Researcher: The target is Modifier of suppressor tRNAs: MTNVDKSHIRYLFSLVDDFLQDIKPKYIGKEVRLTHTRGYYKHIIEDVILRKGELCFKVCNYLEDGTYAGSQMVHDDKIIWMNIE

The starting antibody Fv, numbered sequentially along each chain, is: VH: EVQLVESGGGLVQPGGSLRLSCAASGFTFSDSTMNWVRQAPGKGLEWVGEIFDSSSDYTTHYAESVKGRFTISRDDSKNSLYLQMNSLKTEDTAVYYCARMVWTSRGERFYEGGFDPWGQGTTVTVSS VL: DIVMTQTPLSLSVTPGQPASISCKSSQSLLNSDGINFLNWVLQKPGQSPQRLIYEASNRASGVPDRFSGSGSGTDFTLKISRVEAEDVGVYYCMQGWRLPTFGQGTKLEIK

Modelled complex:
Amino acid sequence: MTNVDKSHIRYLFSLVDDFLQDIKPKYIGKEVRLTHTRGYYKHIIEDVILRKGELCFKVCNYLEDGTYAGSQMVHDDKIIWMNIE
Amino acid sequence: EVQLVESGGGLVQPGGSLRLSCAASGFTFSDSTMNWVRQAPGKGLEWVGEIFDSSSDYTTHYAESVKGRFTISRDDSKNSLYLQMNSLKTEDTAVYYCARMVWTSRGERFYEGGFDPWGQGTTVTVSS
Amino acid sequence: DIVMTQTPLSLSVTPGQPASISCKSSQSLLNSDGINFLNWVLQKPGQSPQRLIYEASNRASGVPDRFSGSGSGTDFTLKISRVEAEDVGVYYCMQGWRLPTFGQGTKLEIK
């Protein structure tokens, strides 16, 4: 990679980082449901990243008693967005 | 015909390493959640770990007994699942099966529905 | 880890007679949608495991209707209404709630 190529790639990554920082407040802390279900009670978005041009969400899983039960990465097509009522 | 075929088993000394492969055919491997399950001689079945598809960022989970020593990976272009086993112990001696997780659909939701198919298994022996 | 406990561990049955295997989990396997994440797996002698029952009571494709699963929450039962020679093998329950675990297995033999 040339010096010019490196500087353009660094700039692109800085734009991606800025974008992610701008959108994170929209998603982090939001309760969601997942299309693929096991025995979890609640799913909370902890982080958002960009992978291959798609948003990918780190989702924390909780049991009914509030116990943290691990996390998983999912693309948006695996998320069922809940309305707040 | 939906099929899974494991390979790469053999004899290895404690502390050694071994890489297992699982070749898939007859289904869309790239959409599937895949698993490794093992069976020690004369014993029951023990789940080893899982790897999700690309829409779940290839997330992996492991049984506590193998965490930190085993790594599951996949190559969707080759329809292949892998198990890298490091720091092997005598208690890792087993027949290793690969298996596809079934997701049963109800509307837009999918529920864990067991494993189908299972491969024929490959034998790993860890002995000095 | 969710502990799965099977009883009995061995069962010897006269052909044509019923068989019943119990599986108990250390936690409820029932989710908020009313699904029990309990599977039954059969391993015939010298063969790989095969899917038998999923979601506590649904038969997998090709499984004869003499096999039935029941139960909810923590207590589950597999029944074979009339045992046949080809039913010999080891039966495992498996929870799919999270990070799968298996029961110890129940060996079914013909008397």

Modeller: All structures and binding changes here are computed predictions, not measurements.

Researcher: VH W103, in CDR-H3, rests against target H36. What does W103K do?

Modeller: The mutant ranks worse than the start and cannot be placed reliably on the target. Lysine probably substitutes poorly for a broad ring against histidine.

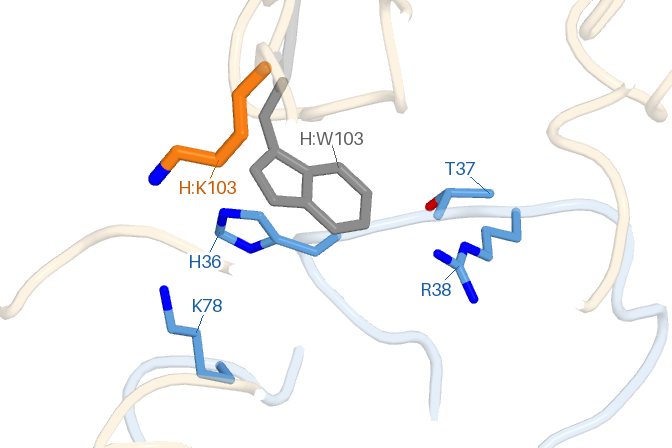
VH W103K is overlaid on the earlier pose, with the old side chain gray, the new one orange, and target H36, T37, R38 and K78 blue. The close-ups each come from a single predicted structure, whose polar contacts are dashed; the description keeps to bonds found in a majority of the models.

Researcher: VH D57 pairs with target R51 and touches M73, while VL D33 pairs with target R33. What about VH D57N with VL D33T?

Modeller: The modelled interaction gets weaker, so the start stays. The pose is uncertain. Neutralizing both salt bridges is a plausible cause, but their effects cannot be separated.

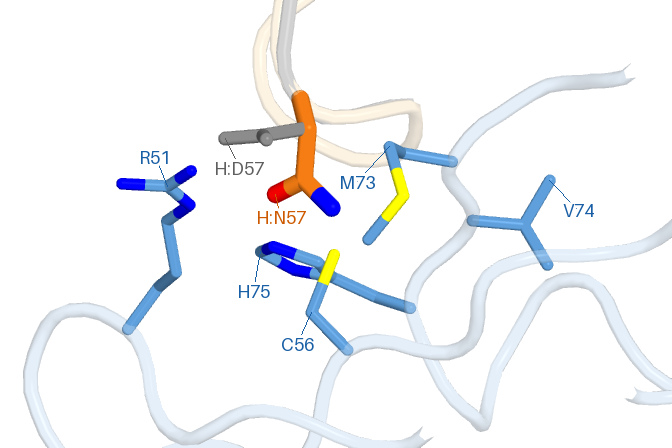
VH D57N is overlaid on the earlier pose beside target R51, C56, M73, V74 and H75.

Researcher: VH S54 hydrogen-bonds through its backbone to target H75, and VH E112 grazes target T37 and R38. How do S54E and E112P fare together?

Modeller: They rank better and become the running best. Both new residues only brush the target, but target K78 gains a salt bridge with VH D53 and a hydrogen bond with VH S55, while VH M101 leaves target R38. The benefit may be indirect, and neither mutation can be credited alone.

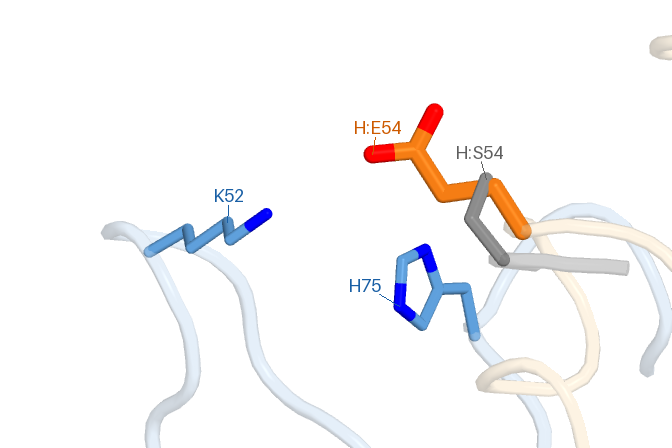
VH S54E is shown with target K52 and H75.

Researcher: VH S55, in CDR-H2, bonds to target K78 and the backbone of H75. What happens with S55D?

Modeller: It ranks worse. The backbone bond survives, but aspartate loses the K78 contacts and sits near target D77, which probably repels it.

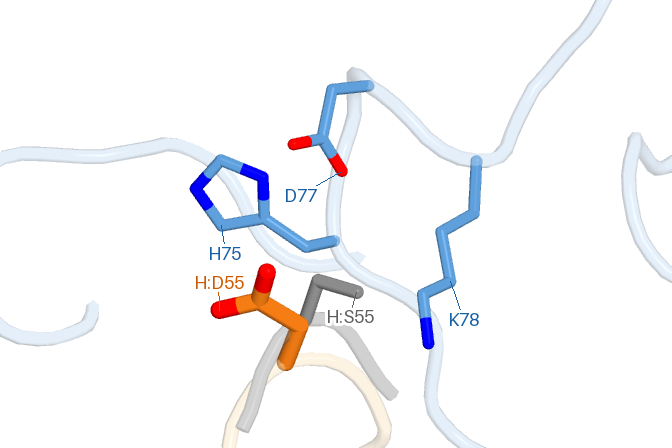
VH S55D is shown with target H75, D77 and K78.

Researcher: VH E108 lies against target I80. How does E108L compare?

Modeller: The modelled interaction weakens. Leucine only skims target T35 and I80, so its hydrophobic surface apparently finds little to settle against.

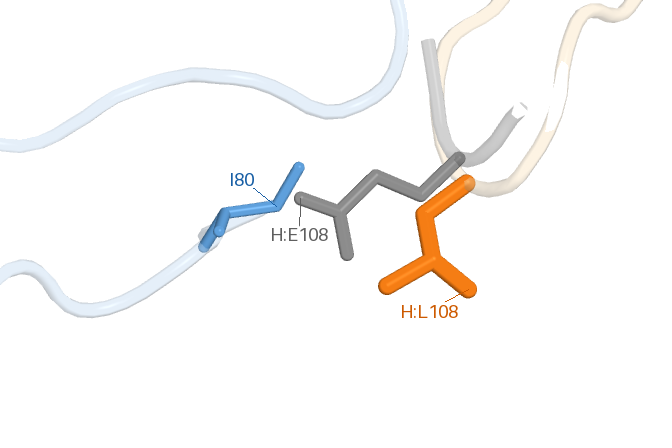
VH E108L is shown with target I80.

Researcher: VH F110 touches target T35 and H36, and pairs its backbone with T35 and T37. What about F110Q?

Modeller: The ranking hardly moves, and phenylalanine stays. Glutamine preserves the backbone pairing and the H36 contact, suggesting that the main chain matters more here than the ring.

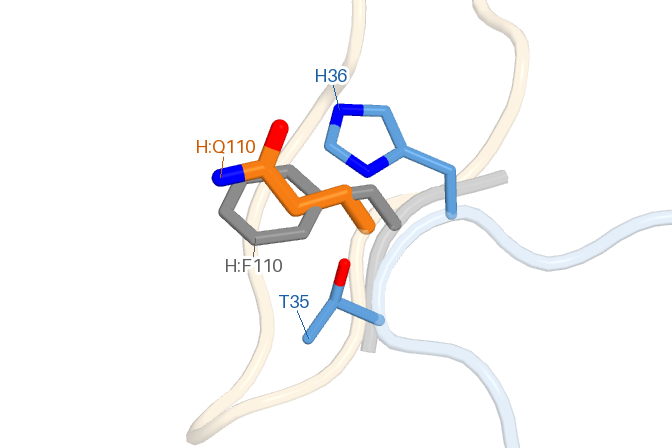
VH F110Q is shown with target T35 and H36.

Researcher: VH S56 sits just within reach of target M73, V74 and K78. What does S56R do?

Modeller: This mutant ranks worse. Arginine hydrogen-bonds to target H36 and contacts V74, but VH D53 and S55 lose their bonds to target K78, and VH R109 its bond to target T37. The new contacts seem not to repay that disruption.

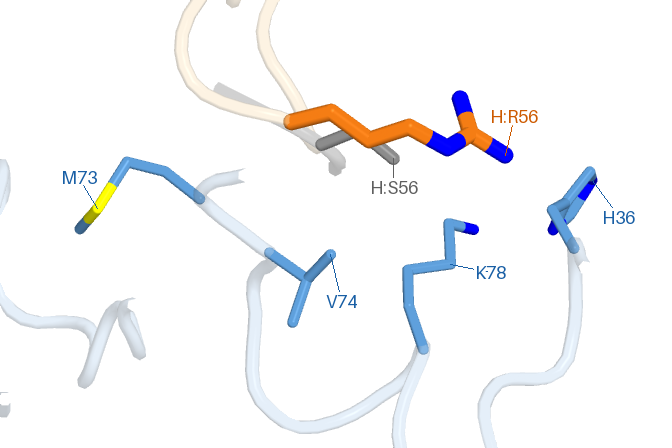
VH S56R is shown with target H36, M73, V74 and K78.

Researcher: VH S55 engages target H75 and K78, and VL F37 lies against target R38 and G39. What about VH S55Y with VL F37D?

Modeller: The modelled interaction gets far weaker, with no dependable pose. Tyrosine might crowd the serine's site, or aspartate might sacrifice useful aromatic packing; either or both could be responsible.

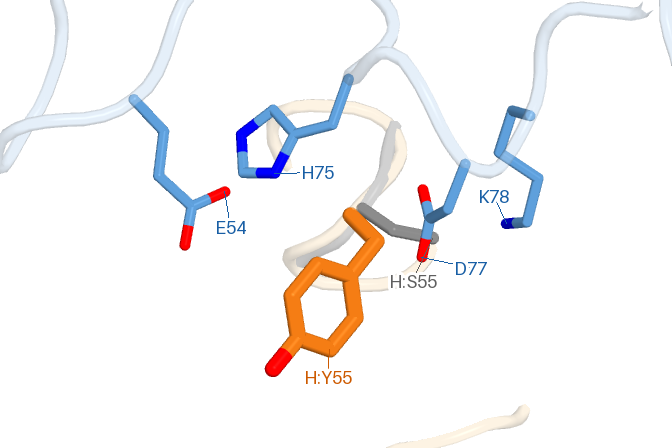
VH S55Y is overlaid on the earlier pose beside target E54, H75, D77 and K78.

Researcher: VH T33, in CDR-H1, has no consistent contact with the target. How does T33Y fare?

Modeller: It ranks better and joins the running best. Tyrosine reaches target H36 and K78, probably filling space that threonine cannot, although VH S55 loses its packing against K78.

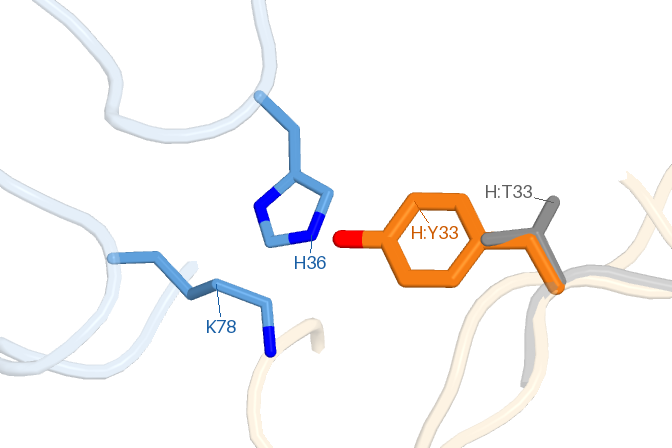
VH T33Y is shown with target H36 and K78.

Researcher: VH W103 still leans on target H36. What happens with W103S?

Modeller: The mutant ranks far worse. Serine scarcely reaches H36, and VH Y33 and R109 lose contacts too. Together with the lysine result, this suggests that the large ring supports the surrounding interface.

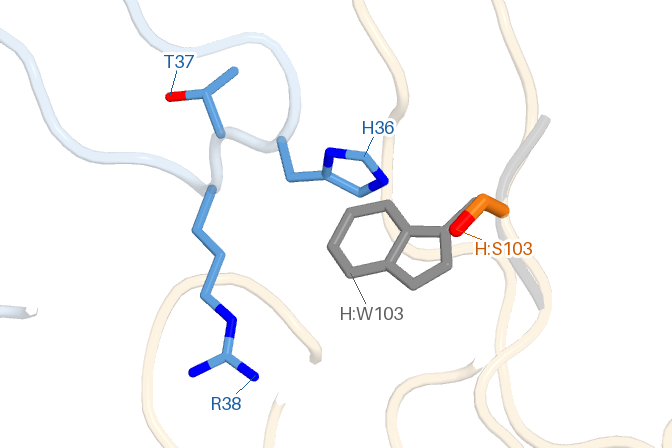
VH W103S is shown with target H36, T37 and R38.

Researcher: VL W97, in CDR-L3, covers target G39 and bonds to its backbone. What about W97F?

Modeller: The modelled interaction gets stronger, so this mutation is kept. Phenylalanine retains the packing and backbone pairing with G39. Among other shifts, VH P112 now meets target R38 and VL F37 meets target G39, so the smaller ring may let its neighbours settle closer.

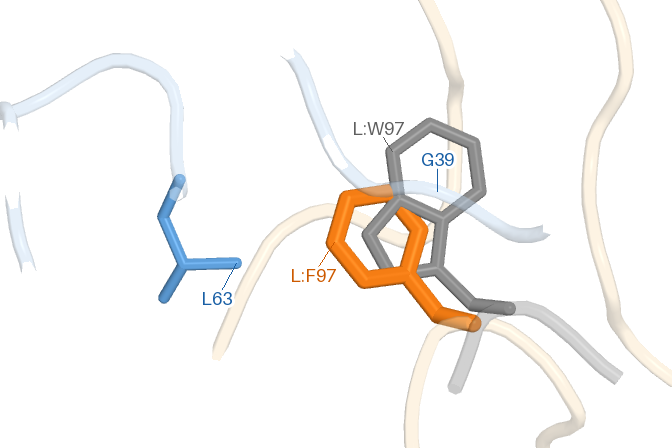
VL W97F is shown with target G39 and L63.

Researcher: VH E50 forms a salt bridge with target R38. What does E50D do?

Modeller: It ranks worse. The bridge persists, but VH F52 loses contact with target Q72. Perhaps the shorter acid holds the arginine only by shifting the nearby fit.

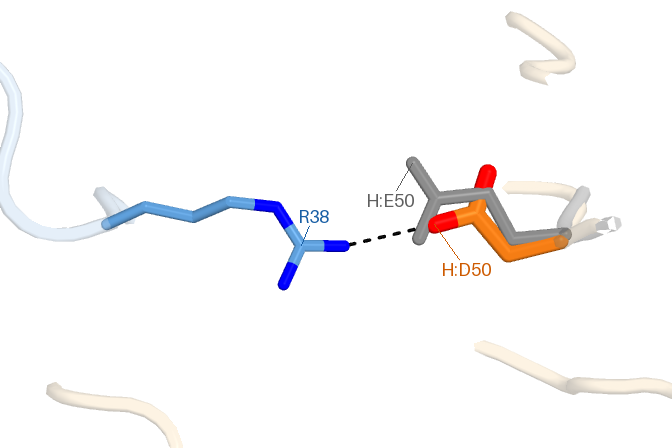
VH E50D is shown with target R38.

Researcher: VL R98 lies along target Y40, L63 and A69. How does R98T compare?

Modeller: It ranks better and is carried forward. Threonine keeps only the Y40 contact, so the contacts do not explain the gain.

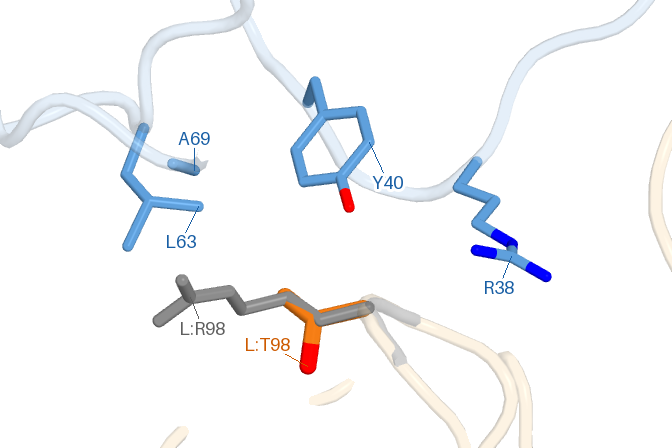
VL R98T is shown with target R38, Y40, L63 and A69.

Researcher: VL P100 just grazes target R38. What about P100D?

Modeller: The modelled interaction is about unchanged, and proline stays. Aspartate adds a salt bridge to R38, but that arginine already pairs with VH E50, so another acid may add little.

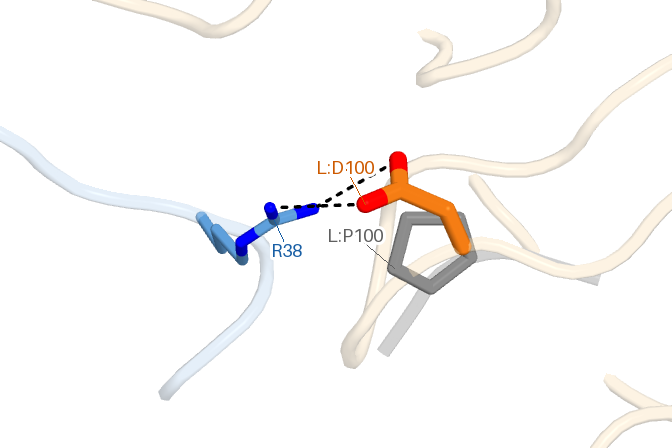
VL P100D is shown with target R38.

Researcher: VH Y33 rests on target H36. What happens with Y33M?

Modeller: The modelled interaction gets weaker. Methionine leaves H36 and merely brushes target R38, and the bridge from VH D53 to target K78 disappears. A flexible chain seems unable to stand in for the ring.

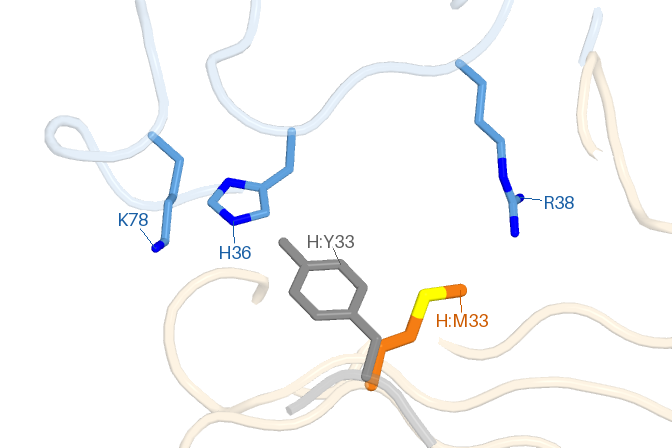
VH Y33M is shown with target H36, R38 and K78.

Researcher: VH E108 still contacts target I80. How does E108L fare on the current running best?

Modeller: This time it ranks about level, and glutamate stays. Leucine again only skims target T35 and I80, but a new salt bridge between VH E54 and target K52 may compensate.

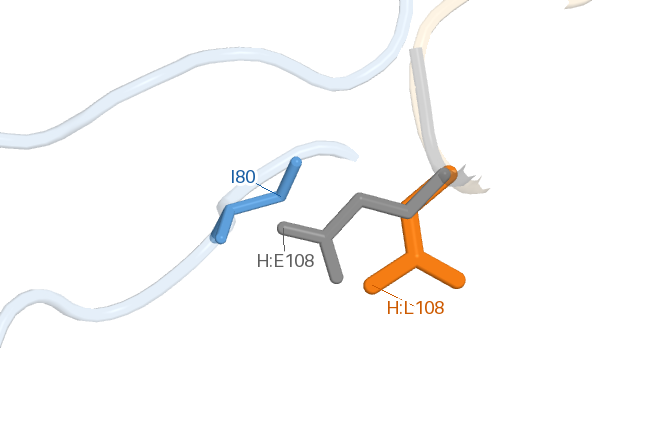
VH E108L is shown with target I80.

Researcher: VH S55 contacts target H75 and K78, while VH D57 pairs with target R51 and touches C56 and M73. What about S55H with D57E?

Modeller: The ranking is much the same, so neither is kept. Histidine hydrogen-bonds to target D77 instead of K78, and glutamate keeps the R51 bridge while adding a bond to target H75. These may be equivalent arrangements, or the mutations may offset each other.

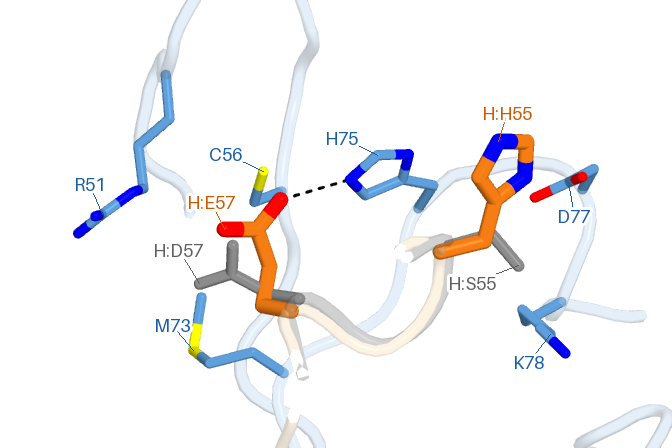
VH S55H and D57E are shown with target R51, C56, M73, H75, D77 and K78.

Researcher: With VH Y33 against target H36 and VH E108 against target I80, what do Y33I and E108S do together?

Modeller: The pair ranks worse. Both contacts vanish, and VH F52, S55 and F110 lose some packing. Losing the ring fits the methionine result, though serine may contribute.

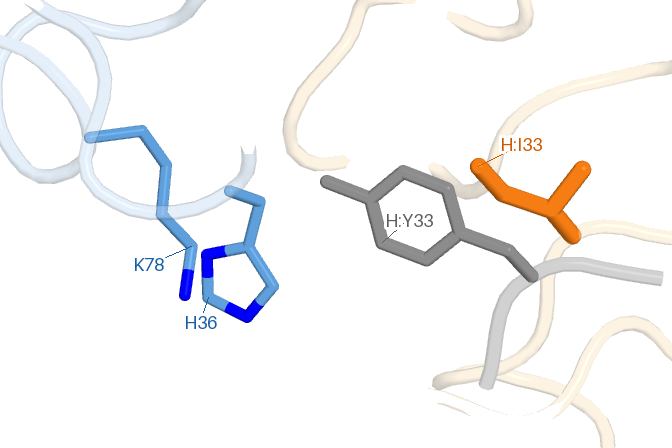
VH Y33I is shown with target H36 and K78.

Researcher: Which design ranks best overall?

Modeller: The one carrying VH T33Y, S54E and E112P with VL W97F and R98T. It ranks far better than the start, and its interface is predicted with confidence: VH: EVQLVESGGGLVQPGGSLRLSCAASGFTFSDSYMNWVRQAPGKGLEWVGEIFDESSDYTTHYAESVKGRFTISRDDSKNSLYLQMNSLKTEDTAVYYCARMVWTSRGERFYPGGFDPWGQGTTVTVSS VL: DIVMTQTPLSLSVTPGQPASISCKSSQSLLNSDGINFLNWVLQKPGQSPQRLIYEASNRASGVPDRFSGSGSGTDFTLKISRVEAEDVGVYYCMQGFTLPTFGQGTKLEIK

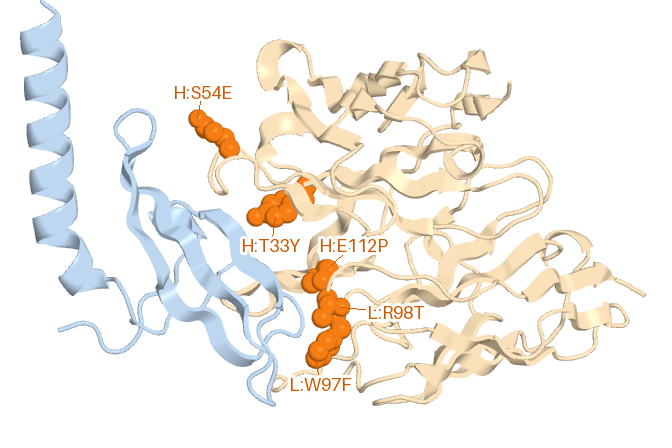
The final complex shows the target in pale blue and the binder in pale orange, with side chains that differ from the start as orange spheres.

Researcher: What does this target want from a binder?

Modeller: The predictions favor aromatic rings around target H36, with tryptophan at VH 103 and tyrosine at VH 33. They favor acids facing the target's basic residues: VH E50 for R38, VH D53 for K78 and probably an acid at VH 57 for R51. Along target G39 and Y40, they prefer phenylalanine at VL 97 and threonine at VL 98 to the larger originals. VH 55, VH 110 and VL 97 supply backbone pairing, and VH 110 tolerates glutamine.

They disfavor removing either ring at H36, shortening VH E50, placing an acid at VH 55 beside target D77, or putting arginine at VH 56. An added contact need not strengthen predicted binding, especially when it costs the bonds to target K78.